# Mutating a nanobody against an OmpR family regulator

An arginine projects from a helix of the target, offering a positive charge beside a patch of nonpolar side chains. The target is a DNA-binding response regulator of the OmpR family from Cytophagales, possibly just one domain of it, and the binder is a nanobody. All structures and binding outcomes here were computed, and none was measured.

Target: MKIVIIEDEVDLGILMRKFLQRQIQDSSSNSIKIATTLADGLAFIEEIKPNWVLLDNNLPDGKGLDNIESIKAFESNPHIIMMSAMTNLREEAIRRGADHFLDKPISFTEIKKILEAE

Starting nanobody: QVQLQESGGGLVQAGGSLRLSCAASGSIDDNEIMGWYRQAPGKEREFVAGILWNGRTFYADSVKGRFTISRDNAKNTVYLQMNSLKPEDTAVYYCAVGEYVAGSRAYRNANYYAYWGQGTQVTVSS

Predicted structure:
């Protein structure tokens, strides 16, 4: 399982990675990268070809919402979990190709359930 | 779990050189940074240099151009070559392993480092 987390709050990104690493036992094939910008996140998506992208909306170099379509166009065609405090973005995020939408503050248990269902 | 052991500290005259080593035991993955911190008496621990698995390096402004960090993956060891030493470089030097987060300055914050060595003293006489 390969995951790119695009989240500009460093503490939250690290907590998400640590939680997910504890839930995923096959560490030899797993990779979880954290980027605090869209630019670094997109570079990781190209490099590691993730199955999953956890995407925050408000990032220092743009909106996650505006990048959903381009992320889905990558070779790996990752599943996108959009994360935002603005719940009114849910319908638009799904329409643009997000597979899931989670309200902030994020429930790590809900992230785990989504990953396990796929 | 990672265990870290520093070596190579000592007394040197200003303008001289020292090379520190940090041998790591245990697994260090590609989400982690190996770094050097230092602490002078009465001061807070400060970042000196860091290196990633892919060889990318980071330096504090105060040591840039004088210190070089490197690694030997076969020996699981990180080195700090310290040239043009100044009395202000006098400190206990700690090897540490912490979280790397791309696009952030987290590597400069000691709170993101979970594993620390015992430290090695570097003393630069004037």
């Amino acid at each position: 399982m390969k995951i790119v987390i695009i989240e500009d709050e460093v503490d939250l990104g690290i907590l998400m990675r640590k939680f997910l690493q504890r839930q995923i036992q096959d560490s030899s094939s797993n990779s979880i990268k954290i980027a605090t910008t869209l630019a670094d996140g997109l570079a990781f998506i190209e490099e590691i070809k993730p199955n999953w992208v956890l995407l925050d909306n408000n990032l220092p170099d743009g909106k996650g919402l505006d990048n959903i379509e381009s992320i889905k166009a990558f070779e790996s065609n990752p599943h996108i979990i959009m994360m935002s405090a603005m719940t009114n973005l849910r319908e638009e995020a799904i329409r643009r190709g997000a597979d899931h939408f989670l309200d902030k503050p994020i429930s790590f248990t809900e992230i785990k359930k989504i990953l396990e269902a796929e | 779990q990672v265990q870290l052991q520093e070596s190579g500290g000592g007394l040197v005259q200003a303008g001289g050189s020292l090379r520190l080593s940090c041998a790591a035991s245990g697994s260090i993955d590609d989400n982690e940074i190996m770094g050097w911190y230092r602490q002078a008496p009465g001061k807070e621990r400060e970042f000196v240099a860091g290196i990633l698995w892919n060889g990318r390096t980071f330096y504090a402004d105060s040591v840039k151009g004088r210190f070089t960090i490197s690694r030997d993956n076969a020996k699981n060891t990180v080195y700090l070559q310290m040239n043009s030493l100044k009395p202000e470089d006098t400190a206990v030097y700690y090897c540490a392993v912490g979280e790397y987060v791309a696009g952030s300055r987290a590597y400069r914050n000691a709170n993101y480092y979970a594993y620390w060595g015992q430290g090695t003293q570097v003393t630069v006489s004037s």

Residues are numbered sequentially along each chain, without an antibody numbering scheme. In the starting model, the nanobody's CDR1 loop met target Arg17, Ile32 and Lys33. Its CDR3 loop reached across the target's first helix, the strand bearing Ile34, and the helix bearing Asp40 and Phe44. Each mutant was made from the running best, initially this starting design.

## 1. Tyr100 to Asp

In the Tyr100 to Asp mutant, predicted binding was far weaker than in the starting design. This CDR3 tyrosine had hydrogen-bonded to target Arg17 through its backbone, and the mutant could not be placed reliably. Aspartate might seem a natural partner for arginine, but the original contact had not involved the tyrosine side chain.

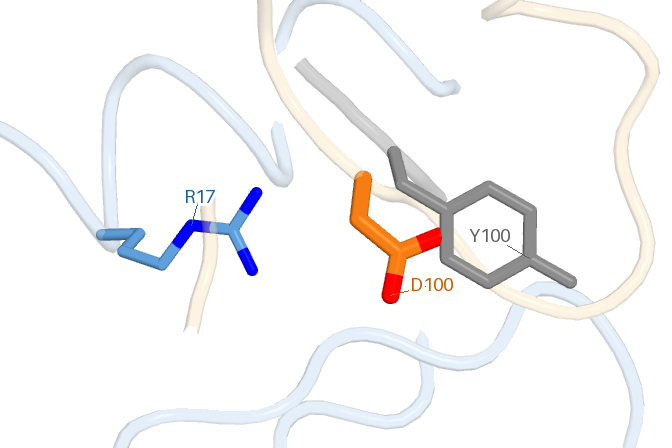
Tyr100 to Asp near target Arg17, with the old side chain gray, the new one orange and target residues blue. The close-ups each come from a single predicted structure, whose polar contacts are dashed; the text goes by what most predictions agree on, which may be fewer bonds.

## 2. Glu32 to Leu

Owing to Glu32 to Leu, the complex was predicted to strengthen, and this mutant became the running best. Neither side chain at this CDR1 position touched the target steadily. Elsewhere, binder Ala102 gained packing against target Ala35, while binder Asn31 lost its hydrogen bond to Arg17. The benefit was presumably indirect, perhaps through loop shape.

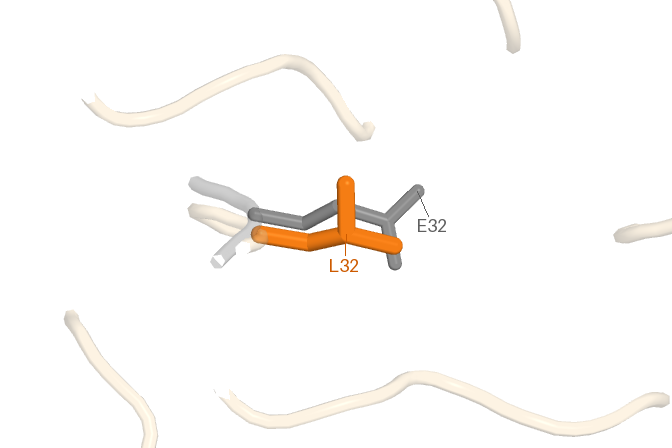
Glu32 to Leu, with no target residue close enough to draw.

## 3. Leu32 to Glu and Arg108 to Leu

The mutant combining Leu32 to Glu with Arg108 to Leu in CDR3 was predicted to be a far weaker binder than the running best. Neither position made steady contact before or after. Binder Asn31 regained its bond to Arg17, but Ala102 lost its packing on target Ala35 and Asp40. Reversing the earlier mutation probably contributed, though the share due to Leu108 was unresolved.

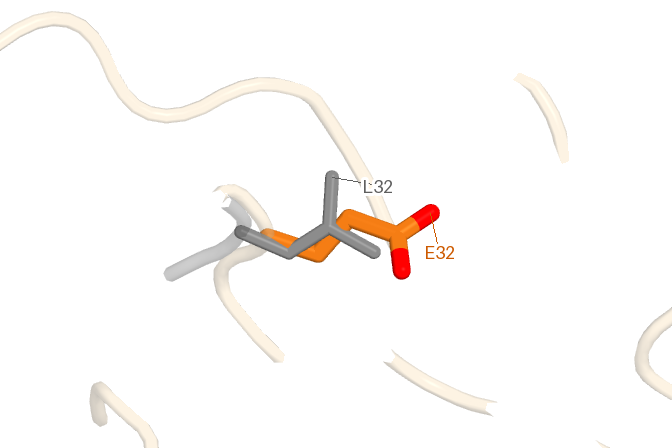
Leu32 to Glu, with no target residue within drawing range.

## 4. Val101 to Phe

When Val101 to Phe was introduced, predicted binding fell sharply. This CDR3 valine had nestled among target Val10, Ile14 and Ile34, whereas the mutant found no dependable binding position. Phenylalanine is also hydrophobic, so its bulk was the likely problem.

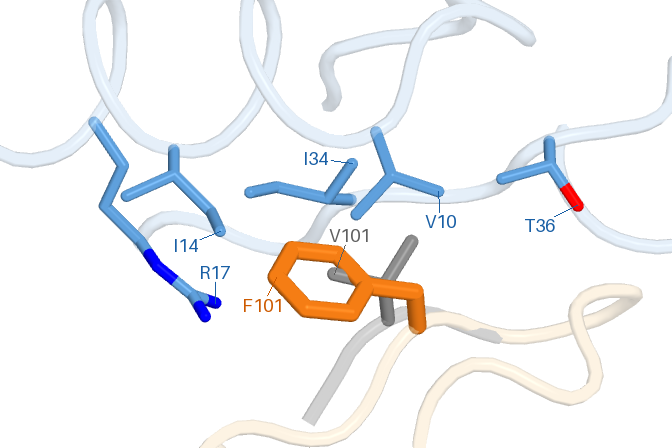
Val101 to Phe among target Val10, Ile14, Arg17, Ile34 and Thr36.

## 5. Tyr100 to Asp, with Leu32 present

With Tyr100 to Asp included, the binder was expected to underperform the running best by a wide margin. A complex with a backbone bond to target Arg17 again gave way to an uncertain model. Leu32 did not make the aspartate tolerable.

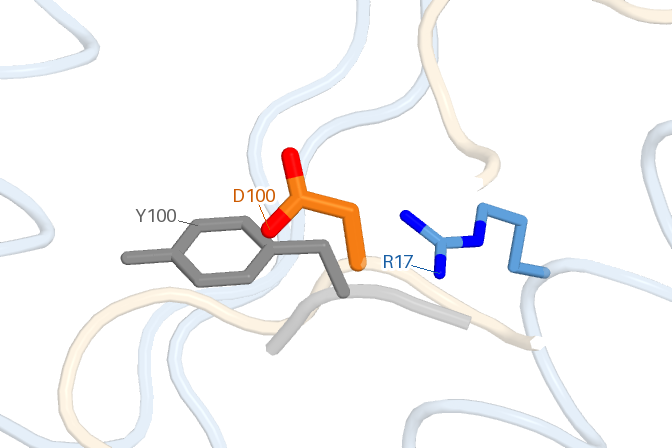
Tyr100 to Asp beside target Arg17.

## 6. Ala102 to Val

In the Ala102 to Val mutant, the computed interaction was weaker than in the running best. The CDR3 alanine had formed backbone hydrogen bonds with target Ile34 and Thr36 and packed against Ala35, Asp40 and Phe44. Valine kept only the Phe44 contact, and neighboring Gly103 lost its bond to Thr36. The branched side chain probably held the loop away from the target strand.

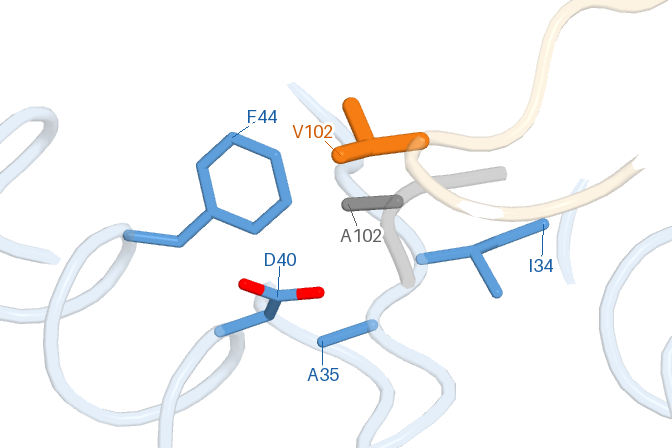
Ala102 to Val beside target Ile34, Ala35, Asp40 and Phe44.

## 7. Tyr100 to Trp

With Tyr100 changed to Trp, the modelled complex weakened greatly. The backbone bond to target Arg17 survived, but binder Val101 lost contact with Val10, and Ala102 lost its backbone pairing with Ile34. The larger ring may have displaced the adjoining stretch of CDR3.

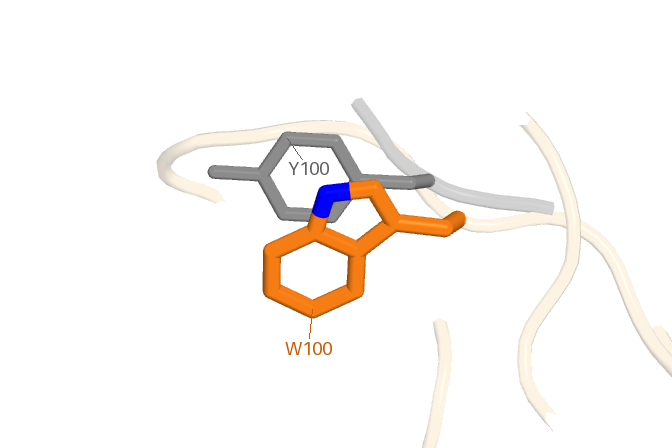
Tyr100 to Trp, with no target residue near enough to show.

## 8. Tyr100 to Gly

The Tyr100 to Gly mutant was a much poorer predicted binder than the running best. Glycine could in principle make the same backbone bond to target Arg17, yet no credible complex emerged. Since acidic, larger and absent side chains all fared badly, tyrosine probably supported the loop's conformation.

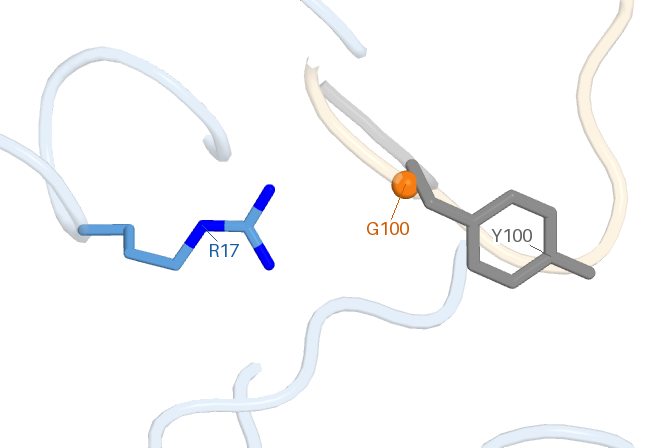
Tyr100 to Gly next to target Arg17.

## 9. Tyr112 to Asn

Introducing Tyr112 to Asn greatly reduced predicted binding. This CDR3 tyrosine had lain against target Val10, Asp11 and Ile14 and hydrogen-bonded to Asp11. The mutant's placement was uncertain. Asparagine can form hydrogen bonds, but likely lacked the ring's reach and packing surface.

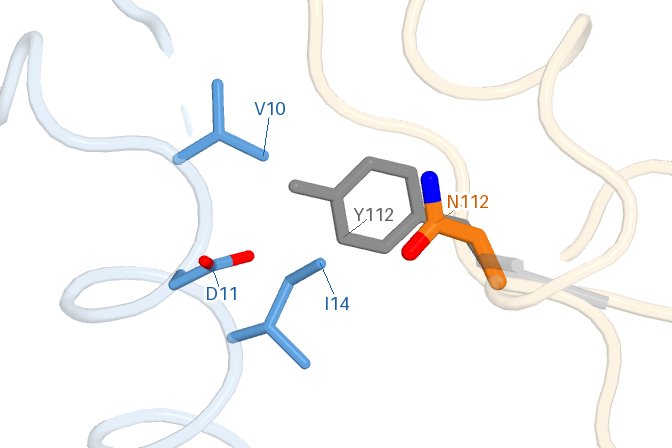
Tyr112 to Asn facing target Val10, Asp11 and Ile14.

## 10. Val101 to Pro and Tyr112 to Gly

Carrying Val101 to Pro and Tyr112 to Gly, the binder was predicted to fall far behind the running best, and its position could not be established. Both original residues had covered target Val10 and Ile14. Proline constrains the backbone and glycine removes the ring, so either could have been responsible.

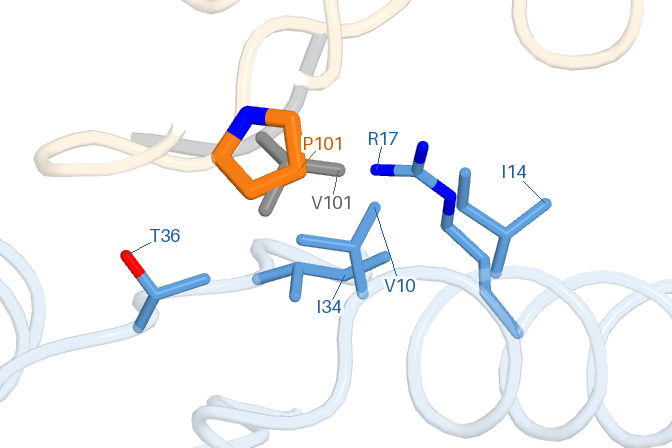
Val101 to Pro near target Val10, Ile14, Arg17, Ile34 and Thr36.

## 11. Asp30 to Ser and Ala114 to Asp

In the mutant with Asp30 to Ser and Ala114 to Asp, predicted binding was stronger, and both mutations were carried forward. In CDR1, Ser30 kept the backbone bond to target Lys33 but gave up the salt bridge. In CDR3, Asp114 formed a salt bridge with target Lys18, where alanine had made no steady contact.

Binder Asp29 also paired with Arg17, and Asn31 gained contacts with target Ser31 and Lys33, while Tyr100 lost its bond to Arg17. The new charge pairs plausibly helped, but neither mutation was tested alone.

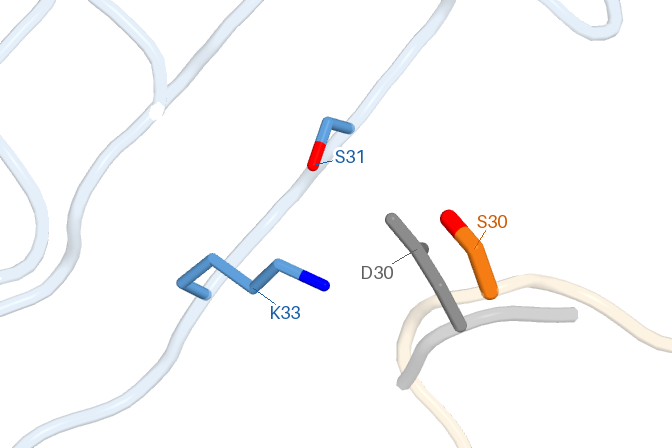
Asp30 to Ser beside target Ser31 and Lys33.

## 12. Glu99 to Tyr and Tyr112 to Val

With Glu99 to Tyr and Tyr112 to Val together, the complex was predicted to weaken severely, and no trustworthy arrangement was found. Glu99 in CDR3 had formed a salt bridge with target Arg17 and packed on Ile14 and Lys18. The mutations removed both that charge and the ring bonded to Asp11, so their effects could not be separated.

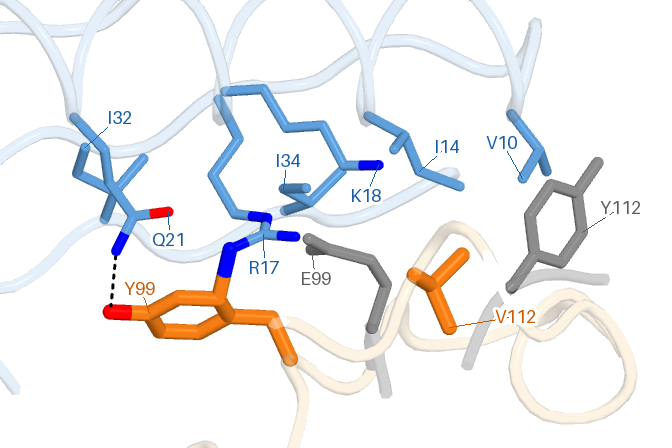
Glu99 to Tyr and Tyr112 to Val near target Val10, Ile14, Arg17 and Lys18.

## 13. Trp53 to Arg

The Trp53 to Arg mutant was expected to bind far less well than the running best. The CDR2 tryptophan had rested against target Lys33 and Phe44, and the mutant had no well-defined docking position. Arginine probably sacrificed broad ring packing while bringing a positive charge near the lysine.

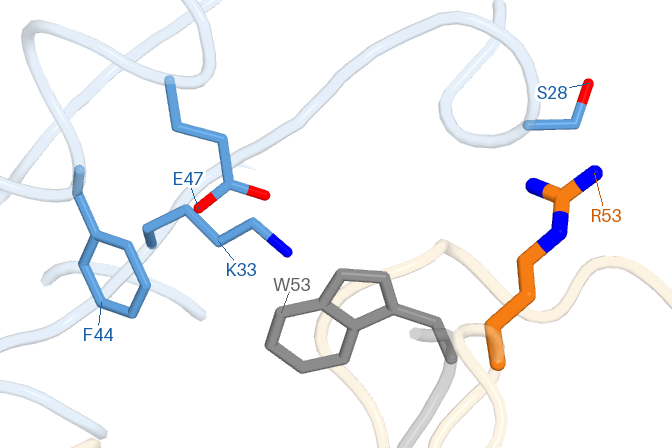
Trp53 to Arg near target Ser28, Lys33, Phe44 and Glu47.

## 14. Ala102 to Glu

When Ala102 to Glu was introduced, computed binding dropped steeply. The alanine's close fit along target Ile34 to Thr36 gave way to an unreliable model. Like valine, glutamate was probably too large, and its charge may also have repelled target Asp40.

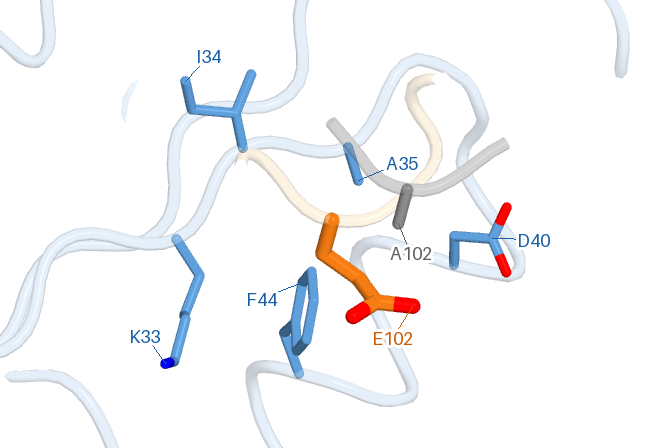
Ala102 to Glu, laid onto the earlier design's pose, near target Ile34, Ala35, Asp40 and Phe44.

## 15. Tyr112 to Met

With Tyr112 to Met, the binder was predicted to trail the running best badly. Methionine only grazed target Ile14, losing the packing on Val10 and Asp11 and the hydrogen bond to Asp11. Together with the asparagine result, this suggested that the position needed both a broad surface and a polar tip.

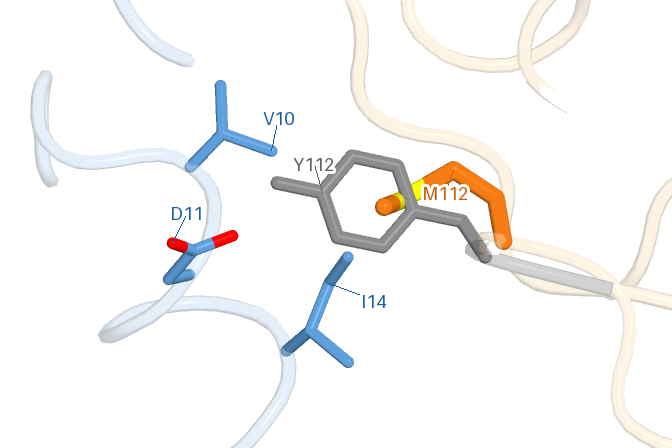
Tyr112 to Met facing target Val10, Asp11 and Ile14.

## 16. Asn31 to Ile

In the Asn31 to Ile mutant, the predicted interaction was far weaker than in the running best. The CDR1 asparagine had hydrogen-bonded to target Ser31, Lys33 and the backbone of Ile32. Isoleucine's side chain cannot form such bonds, which may explain why no convincing complex was obtained.

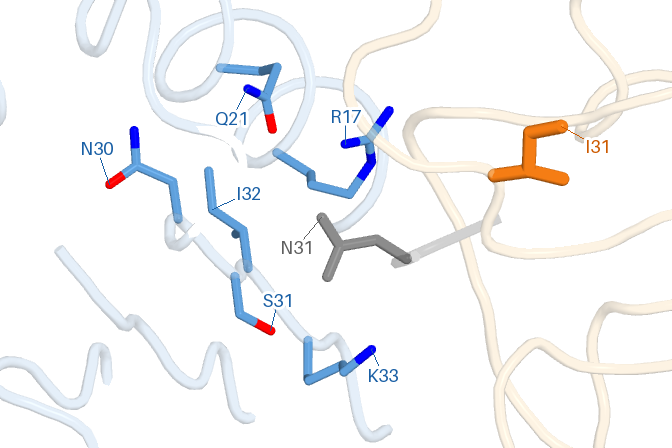
Asn31 to Ile, laid onto the earlier design's pose, near target Ser31, Ile32 and Lys33.

## 17. Asn31 to Asp

Owing to Asn31 to Asp, the modelled complex strengthened, and the mutation was kept. Aspartate preserved the hydrogen bonds to target Ser31 and the Ile32 backbone, while the bond to Lys33 became a salt bridge. Binder Glu99 also gained packing on Arg17. Adding a complementary charge with little change in shape probably accounted for the gain.

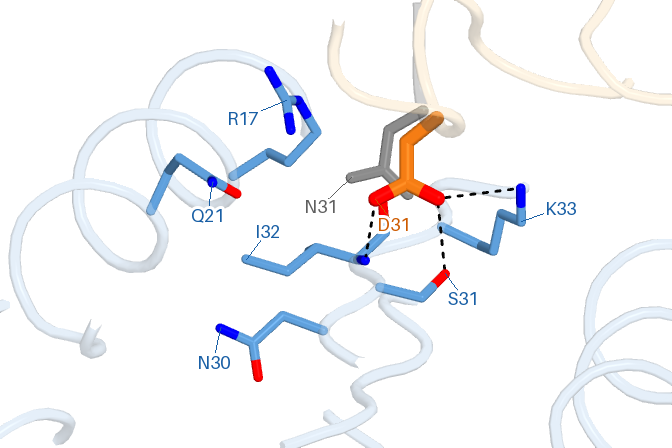
Asn31 to Asp beside target Ser31, Ile32 and Lys33.

## What the target wants from a binder

The best design carried Asp30 to Ser, Asn31 to Asp, Glu32 to Leu and Ala114 to Asp. It was confidently modelled and predicted to bind far better than the start.

Final nanobody: QVQLQESGGGLVQAGGSLRLSCAASGSIDSDLIMGWYRQAPGKEREFVAGILWNGRTFYADSVKGRFTISRDNAKNTVYLQMNSLKPEDTAVYYCAVGEYVAGSRAYRNANYYDYWGQGTQVTVSS

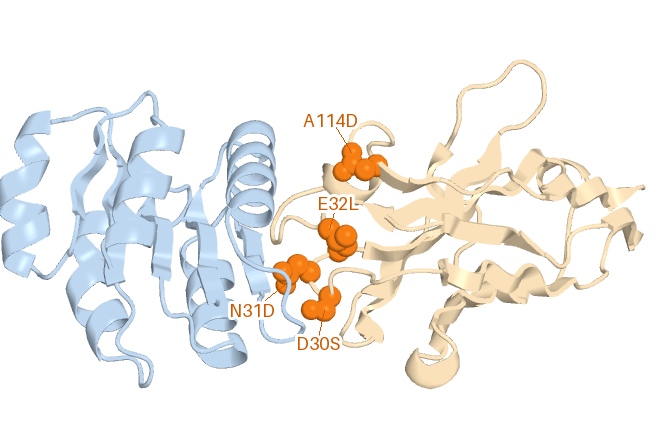
The final complex, with the target pale blue, the binder pale orange and the mutated side chains as orange spheres.

The predictions favored acidic binder residues facing the target's positive charges: Asp29 and Glu99 at Arg17, Asp31 at Lys33, and Asp114 at Lys18. Of these, only Asp31 was tested on its own. They also favored a compact Val101 against target Val10, Ile14 and Ile34, and a small Ala102 that let the backbone bond to Ile34 and Thr36, with Gly103 bonding alongside. Aromatic rings completed the interface, with Tyr112 packing on the first helix and bonding to Asp11, and Trp53 covering Lys33 and Phe44 and bonding to Glu47.

Tyr100 and Leu32 were preferred despite making no steady target contact in the final model. The predictions argued against added bulk at binder positions 101 and 102, a nonpolar side chain at 31, and replacement of the rings at 53, 100 and 112.